A phenylalanine on a loop gives this site its character: a broad aromatic side chain, with a leucine on a neighbouring strand and a glutamate and histidines on nearby helices. The target is an SCP domain-containing protein from Mucoromycota, and the chain shown may be one domain of it.

Target sequence: MRNSSSQAQLVLKLHNKYRAIHHAPALTWSSKLASSAHAWASQCDFKHSGDRYGENLALGYKDWNAAVGAWYDEGKHYNYNKGGFSIATGHFTQVVWKSTKQLGCAAVTCPKLGGTYYVCQYNPPGNVIDVHNAAFKRNVLKP

The phenylalanine is Phe46 and the leucine is Leu59. Around them lie Gly60, Tyr61, Ile87 and Ala88 on loops, Glu74, His91, Lys112 and Leu113 on helices, and Gly114 on a strand.

The binder is a nanobody, a single antibody domain that usually makes most of its contacts through three loops, CDR1 to CDR3. Its residues are numbered straight along the chain.

Starting binder sequence: QVQLQESGGGLVQPGGSLRLSCAASGTSVFGDQVGWYRQAPGKERELVASISYSGGANYAESVEGRFTISRDNVKNTLYLQMNSLKPEDTAMYYCRDLGTNSWGQGTQVTVSS

In silico complex, binder last:
């Protein structure tokens, strides 16, 4: 693993760049979430961990810029007026979720998955499903 | 368990093209992340391309610009368009649903002059 402090700074900076576009406060790094993300990624199972955190997964990208960029680019499909969760936009909405405060991520080489497995965890979690998508409307703001 | 069926492999000359398809059988549907892998004789399986439900794709460096992964979420079908094929692309090609860790049986692609 290359310098993980430098990778933590990169992935945090990428999130905060995108969050600023959407008027969301900057995230702070959580070593607890990073350790949790690393433990999960190290199992090399491409599925959500089931923890109480928000979570984004990616496989096979060359670096964090590509992985976070792909998550953010889902926003081109997002309907801000309606809001709500969809598989097509769920990574984007977590990246820019206004009330999320902490981020922790890990990237692990996973031979059985065939590439680098990227896991980010978020606290408080985003993508909260409620009546009339109220949480989405409050937390996923237009640029 | 999800059963996946690849098709579209075959023998092709260098520079040729093939389109692989993968369908989930029965009532099964693909999950969020699905991908194509390949295994050449004597080599480990390697990820060739993967694609999310939203269409975000990534590719192994060796195929970037030549192969295109796509999915049809209505037909529940995964595709790999392979252009400018080289002898080095000769392998058994497998589709995989990464969330369920389900594999197809594979389709052989042979690129030979």
């Amino acid at each position: 693993m290359r310098n993980s402090s430098s990778q933590a700074q990169l992935v945090l900076k990428l999130h905060n760049k995108y969050r600023a576009i959407h008027h969301a406060p900057a995230l702070t790094w959580s070593s607890k979430l990073a350790s949790s993300a690393h433990a999960w990624a190290s199992q090399c199972d491409f599925k959500h961990s089931g923890d109480r955190y928000g979570e984004n997964l990616a496989l096979g990208y060359k670096d964090w810029n590509a992985a976070v960029g792909a998550w953010y680019d889902e926003g081109k499909h997002y309907n801000y007026n309606k809001g709500g969760f969809s598989i097509a936009t769920g990574h984007f909405t977590q990246v820019v979720w206004k009330s999320t405060k902490q981020l922790g991520c890990a990237a692990v080489t996973c031979p059985k998955l065939g590439g680098t497995y990227y896991v980010c965890q978020y606290n408080p979690p985003g993508n909260v499903i409620d009546v009339h998508n109220a949480a989405f409307k409050r937390n996923v703001l237009k640029p | 368990q999800v059963q996946l069926q690849e098709s579209g492999g075959g023998l092709v000359q260098p520079g040729g093209s093939l389109r692989l398809s993968c369908a989930a059988s029965g009532t099964s549907v693909f999950g969020d992340q699905v991908g194509w892998y390949r295994q050449a004789p004597g080599k480990e399986r390697e990820l060739v391309a993967s694609i999310s439900y939203s269409g975000g794709a990534n590719y192994a460096e060796s195929v970037e610009g030549r192969f295109t992964i796509s999915r049809d979420n209505v037909k529940n079908t995964l595709y790999l368009q392979m252009n400018s094929l080289k002898p080095e692309d000769t392998a058994m090609y497998y589709c995989r649903d990464l969330g369920t860790n389900s594999w197809g049986q594979g389709t052989q692609v042979t690129v030979s002059s």

In the starting model, the binder's Leu98 (CDR3) covers Phe46 and Leu59, Tyr53 (CDR2) lies on Ile87 and Ala88, and Tyr37 and Leu47 (framework) meet the Leu113 and Gly114 side. Both the structures and the outcomes here are computed, not tested in the laboratory. Each trial alters the current lead, and a change is carried forward only if it is predicted to improve on that lead.

### Trial 1: Leu98Val

Q: Which direction does predicted binding move with Leu98Val, in the binder's CDR3?

A: Downward, by a large margin in the prediction, so the starting design remains the current lead. Leu98 rests against the target's Phe46 and Leu59. With valine, the model finds no placement it can trust, so there are no new contacts to compare. Valine is also nonpolar, only smaller, and the contacts do not explain so large a drop.

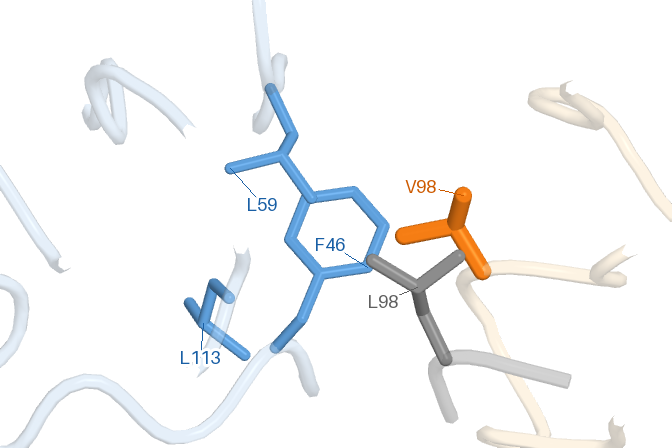
Close-up of Leu98Val near the target's Phe46, Leu59 and Leu113, with the old side chain gray, the new one orange and target residues blue. In every panel, a dashed line is a polar contact in that particular model; the text counts only contacts that most of the models share.

### Trial 2: Leu98Glu

Q: Is the predicted effect of Leu98Glu on affinity positive, negative or null?

A: Negative, and strongly so; the current lead is unchanged. The leucine lies on Phe46 and Leu59, both nonpolar. The glutamate version has no dependable modelled pose. A likely reason is charge: an acidic side chain gains little from nonpolar neighbours and would have to give up water to sit among them.

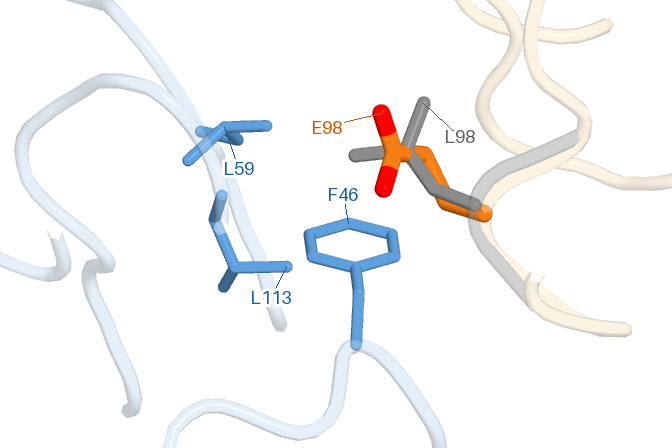
Close-up of Leu98Glu, laid onto the earlier design's pose, with the target's Phe46, Leu59 and Leu113.

### Trial 3: Asn58Ala

Q: Which better describes the Asn58Ala variant, changed in CDR2: a predicted stronger binder than the current lead, or a weaker one?

A: A stronger binder, by prediction, and it becomes the current lead. Asn58 touches the target's Gly60 and Tyr61, and its side chain hydrogen-bonds to the backbone of Leu59. Alanine keeps the two contacts but not the hydrogen bond, while the binder's Ser50 side chain now bonds to that same Leu59 backbone. Perhaps a small, nonpolar residue fits here with less polar surface to bury.

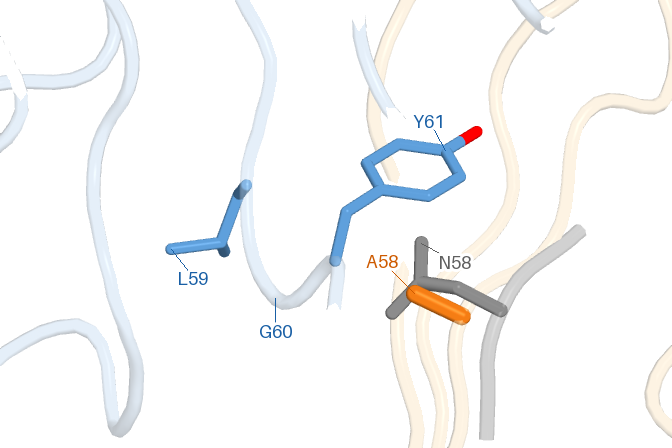
Close-up of Asn58Ala beside the target's Leu59, Gly60 and Tyr61.

### Trial 4: Ser52Tyr

Q: How would Ser52Tyr, in CDR2, change the predicted interaction with the target?

A: It would weaken it, according to the model, and the current lead stays. Ser52 has no steady contact with the target. Tyrosine gains many: it lies against the target's own Ala58, Tyr61 and His91, and hydrogen-bonds to Trp71 and to the backbone of Leu57. These contacts look favourable, so they do not explain the result. A longer contact list is not always a better interface.

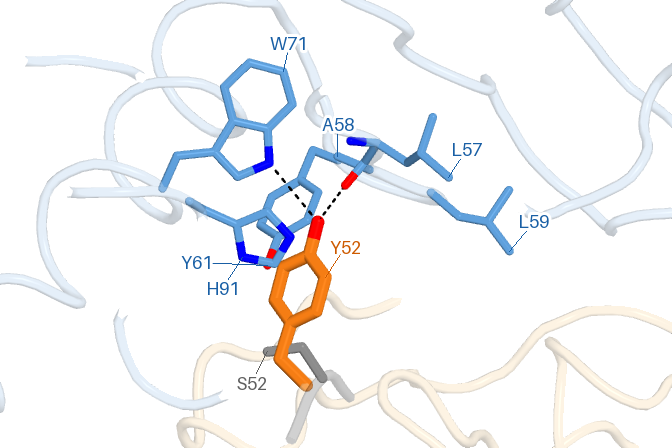
Close-up of Ser52Tyr with the target's Leu57, Ala58, Leu59, Tyr61, Trp71 and His91.

### Trial 5: Ser54Gly

Q: Which direction does predicted binding move with Ser54Gly, in CDR2?

A: Upward in the prediction, and this variant becomes the current lead. Ser54 hydrogen-bonds to the target's Glu74 and sits against Glu74 and Ala88. Glycine has no side chain to do either, and only grazes Glu74, Ile87 and Ala88. Elsewhere, the backbone of the binder's Ala57 gains a hydrogen bond to Tyr61. The smaller residue may let the loop settle in a better position, though the contacts alone do not prove it.

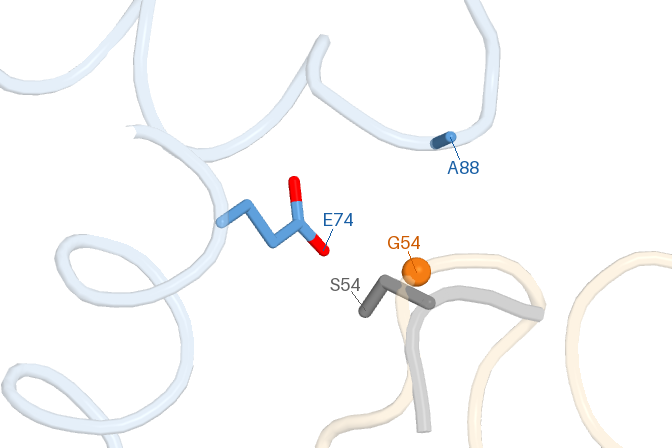
Close-up of Ser54Gly near the target's Glu74 and Ala88.

### Trial 6: Arg96Tyr

Q: Is the predicted effect of Arg96Tyr, in CDR3, on affinity positive, negative or null?

A: Negative, with a large predicted loss, so the current lead holds. The side chain of Arg96 hydrogen-bonds to the backbone of the target's Lys112. Once tyrosine replaces it, the model no longer offers a pose worth reading. Tyrosine can also form hydrogen bonds, so the difference may lie in its rigid aromatic ring, which cannot stand in for a long, flexible arginine.

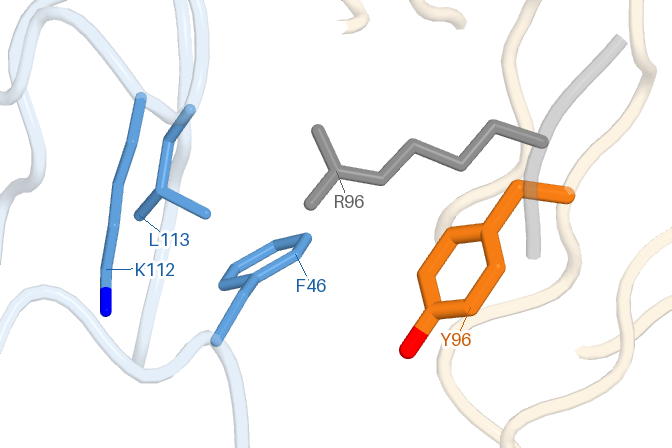
Close-up of Arg96Tyr with the target's Phe46, Lys112 and Leu113.

### Trial 7: Ala58Glu

Q: Which better describes the Ala58Glu variant, altered at the CDR2 position already changed from asparagine: a predicted stronger binder than the current lead, or a weaker one?

A: A weaker one, far weaker by prediction, and alanine stays in the current lead. The binder's Ala58 lies against the target's Gly60 and Tyr61. Glutamate leaves the complex without a convincing modelled arrangement. Its greater size and negative charge are the probable difficulty where a small, nonpolar side chain is accommodated.

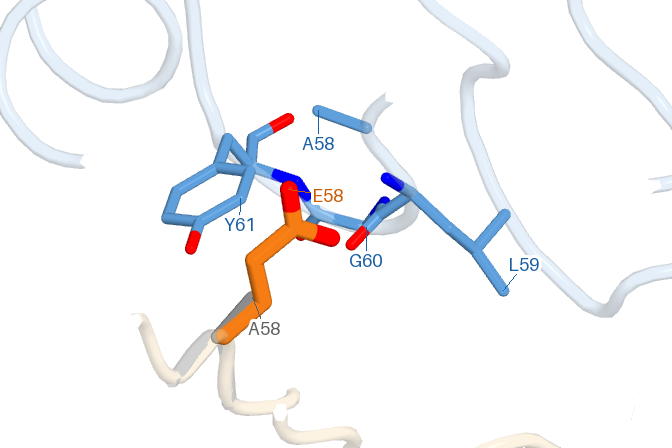
Close-up of Ala58Glu, laid onto the earlier design's pose, with the target's Ala58, Leu59, Gly60 and Tyr61.

### Trial 8: Leu98Tyr

Q: How would Leu98Tyr change the predicted interaction with the target?

A: It would weaken it greatly, in the model's view; the current lead keeps leucine. Tyrosine still covers Phe46 and Leu59, and adds contact with Leu113 and a side-chain hydrogen bond to that residue's backbone. In exchange, the binder's Tyr37 loses its contact with Leu113 and Leu47 loses Leu59. The larger side chain probably crowds out these framework neighbours.

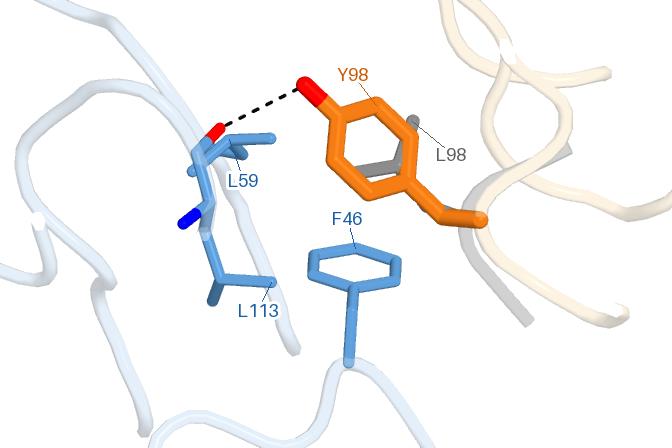
Close-up of Leu98Tyr with the target's Phe46, Leu59 and Leu113.

### Trial 9: Tyr59Arg

Q: Which direction does predicted binding move with Tyr59Arg, at the end of CDR2?

A: Nowhere; it stays about flat in the prediction, and the current lead is kept. Tyr59 makes only marginal contact with the target's Gly60, and arginine does the same. With so little contact before or after, a small effect is unsurprising.

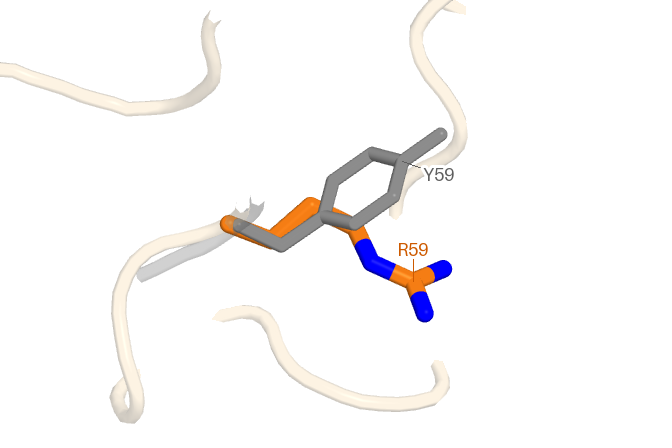
Close-up of Tyr59Arg, with no target residue near enough to be drawn.

### Trial 10: Gly56Arg

Q: Is the predicted effect of Gly56Arg, in CDR2, on affinity positive, negative or null?

A: Negative, by a wide predicted margin, and the current lead stands. The backbone of residue 56 keeps its hydrogen bond to Tyr61, and arginine adds a salt bridge with Asp73 and contacts with Ala66, Gly69 and Ala70. But the whole pose shifts. Gln33 leaves Phe46, Tyr37 leaves Leu113 and Leu47 leaves Leu59, while the binder's Asp32 comes near the like-charged Glu74. The new salt bridge seems not to repay the lost nonpolar contacts.

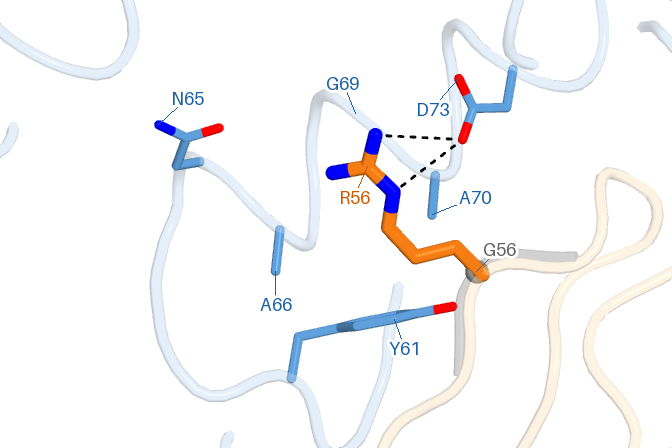
Close-up of Gly56Arg, with the old binder laid onto the new pose, and the target's Tyr61, Asn65, Ala66, Gly69, Ala70 and Asp73.

### Trial 11: Tyr59Phe

Q: Which better describes the Tyr59Phe variant: a predicted stronger binder than the current lead, or a weaker one?

A: A weaker one, by prediction, so tyrosine remains in the current lead. Phenylalanine has the same slight contact with Gly60 as tyrosine, so the contacts do not account for the loss. One possibility is polarity: phenylalanine lacks the polar group that tyrosine carries, whereas arginine, which held level here, is also polar.

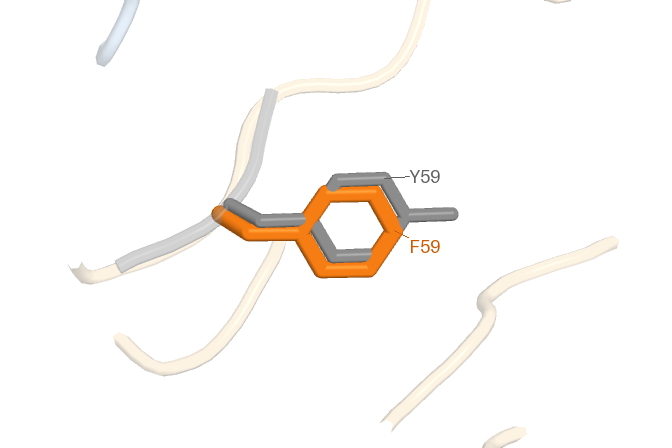
Close-up of Tyr59Phe, with no target residue near enough to be drawn.

### Trial 12: Gly56Val

Q: How would Gly56Val change the predicted interaction with the target?

A: It would weaken it severely, on the model's reckoning, and the current lead keeps glycine. The backbone of Gly56 hydrogen-bonds to the target's Tyr61. For valine, no binding arrangement comes out clearly enough to show whether that bond survives. Since arginine at this position displaced the binder, a fair inference is that any added side chain is hard to fit here.

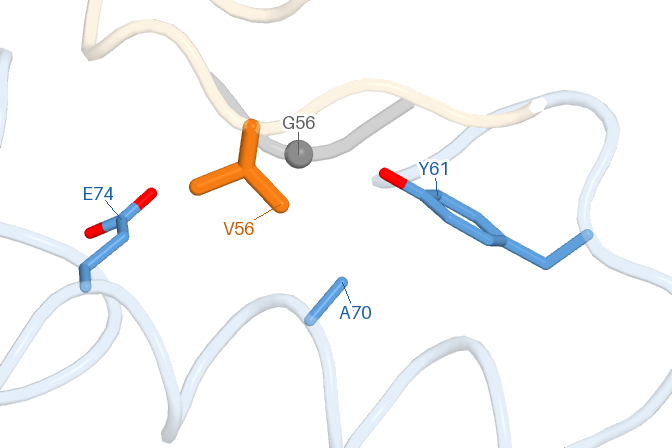
Close-up of Gly56Val with the target's Tyr61, Ala70 and Glu74.

### Trial 13: Leu98Val

Q: Which direction does predicted binding move when Leu98Val is tried again, now alongside Ala58 and Gly54?

A: Upward, in the prediction, and the variant becomes the current lead. Valine lies on Phe46 and Leu59 as leucine did, and the binder's Gln33 now touches Leu59 as well. The smaller side chain may leave room for that extra contact. The same change looked very poor in the starting design, so its value appears to depend on the surrounding sequence; which of the two earlier changes matters is not isolated.

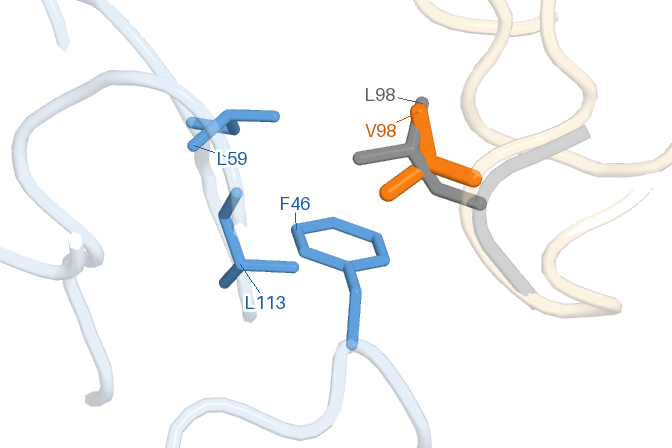
Close-up of Leu98Val in the later design, with the target's Phe46, Leu59 and Leu113.

### Trial 14: Gly99Leu

Q: Is the predicted effect of Gly99Leu, in CDR3, on affinity positive, negative or null?

A: Negative, and heavily so in the prediction; the current lead is unchanged. Gly99 just brushes the target's Phe46. Leucine instead lies against Lys47, a charged residue that is a poor match for a purely nonpolar side chain, which may be part of the cost.

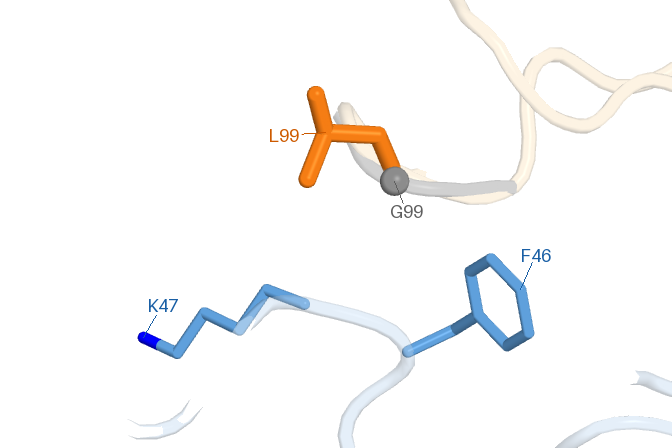
Close-up of Gly99Leu with the target's Phe46 and Lys47.

### Trial 15: Val98Met

Q: Which better describes the Val98Met variant: a predicted stronger binder than the current lead, or a weaker one?

A: A weaker one, much weaker by prediction, so valine stays in the current lead. Methionine keeps the contacts with Phe46 and Leu59, but Gln33 loses its contact with Leu59. The longer side chain may take up the space that Gln33 needs.

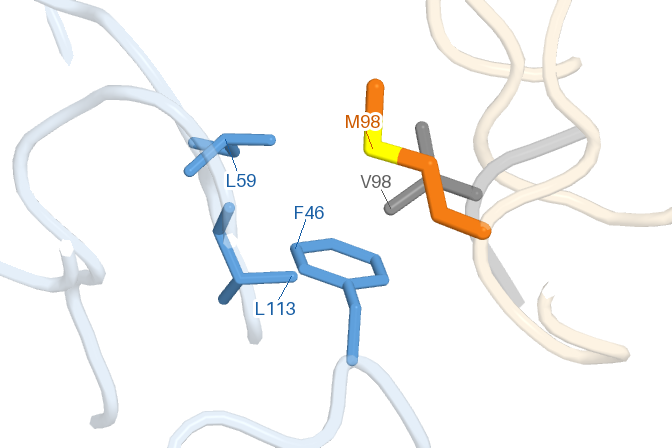
Close-up of Val98Met with the target's Phe46, Leu59 and Leu113.

### Trial 16: Asp32Ser

Q: How would Asp32Ser, in CDR1, change the predicted interaction with the target?

A: It would weaken it sharply, the model suggests, and the current lead retains aspartate. Asp32 has only light contact with the target's Ile87 and His91, and the serine variant yields no pose that can be relied on. Serine is smaller and uncharged, but such light contacts do not explain so large a loss.

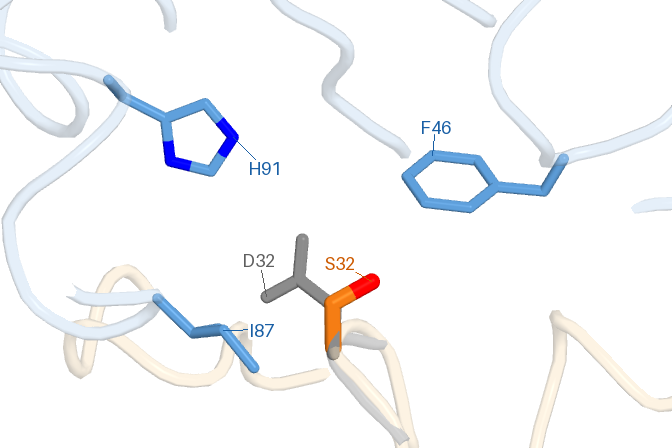
Close-up of Asp32Ser, laid onto the earlier design's pose, with the target's Phe46, Ile87 and His91.

### Trial 17: Gly99Met

Q: Which direction does predicted binding move with Gly99Met?

A: Nowhere clear; the prediction is about level, and the current lead stays. Methionine makes fuller contact with Phe46 than glycine does, unlike leucine, which met Lys47. Two nonpolar side chains meeting is reasonable chemistry, yet it brings no predicted gain.

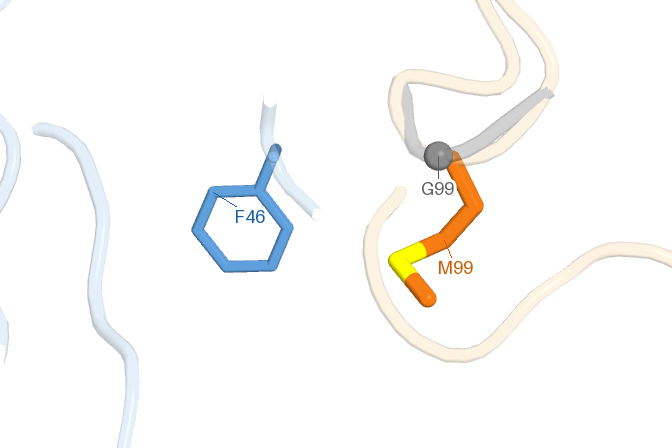
Close-up of Gly99Met beside the target's Phe46.

### Trial 18: Tyr53Pro

Q: Is the predicted effect of Tyr53Pro, in CDR2, on affinity positive, negative or null?

A: Negative, with a large predicted loss, so the current lead is kept. Tyr53 spans the target's Ile87 and Ala88; proline touches only Ile87. Proline is smaller and has no aromatic ring, so it probably covers too little of this nonpolar patch.

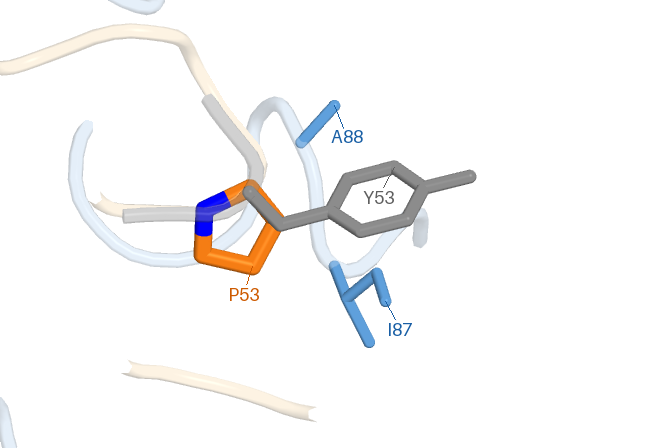
Close-up of Tyr53Pro with the target's Ile87 and Ala88.

### The final design

The overall best is the lead from trial 13, carrying Asn58Ala/Ser54Gly/Leu98Val. Together, these changes are predicted to make it far better than the starting design.

Final binder sequence: QVQLQESGGGLVQPGGSLRLSCAASGTSVFGDQVGWYRQAPGKERELVASISYGGGAAYAESVEGRFTISRDNVKNTLYLQMNSLKPEDTAMYYCRDVGTNSWGQGTQVTVSS

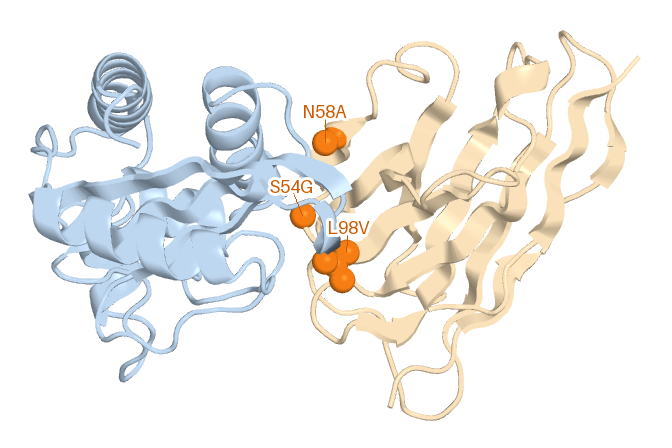
The whole final complex, target pale blue and binder pale orange, with the side chains that differ from the start as orange spheres.

### What this target wants from a binder

The predictions favor a compact, nonpolar residue at binder position 98, facing Phe46 and Leu59. Valine is best there once Ala58 and Gly54 are present, but not in the starting design; glutamate, tyrosine and methionine all do badly. Beside it, Gln33 supports the same patch, and Tyr37 and Leu47 cover Leu113, Leu59 and Gly114.

In CDR2, they favor small residues at 54, 56 and 58: glycine, glycine and alanine. Bulk at 56 or a charged glutamate at 58 is best avoided. Tyr53 should keep its broad aromatic cover over Ile87 and Ala88, and Ser50 its bond to the Leu59 backbone. Arg96, bonded to the Lys112 backbone, is worth keeping over tyrosine, and Asp32 over serine, though the reason for the latter is unclear. Position 59 tolerates arginine but not phenylalanine, and 99 tolerates methionine but not leucine.

Above all, new contacts should not be bought by disturbing old ones. Tyrosine at 98 and arginine at 56 both add bonds, yet lose framework contacts and are predicted to bind far worse.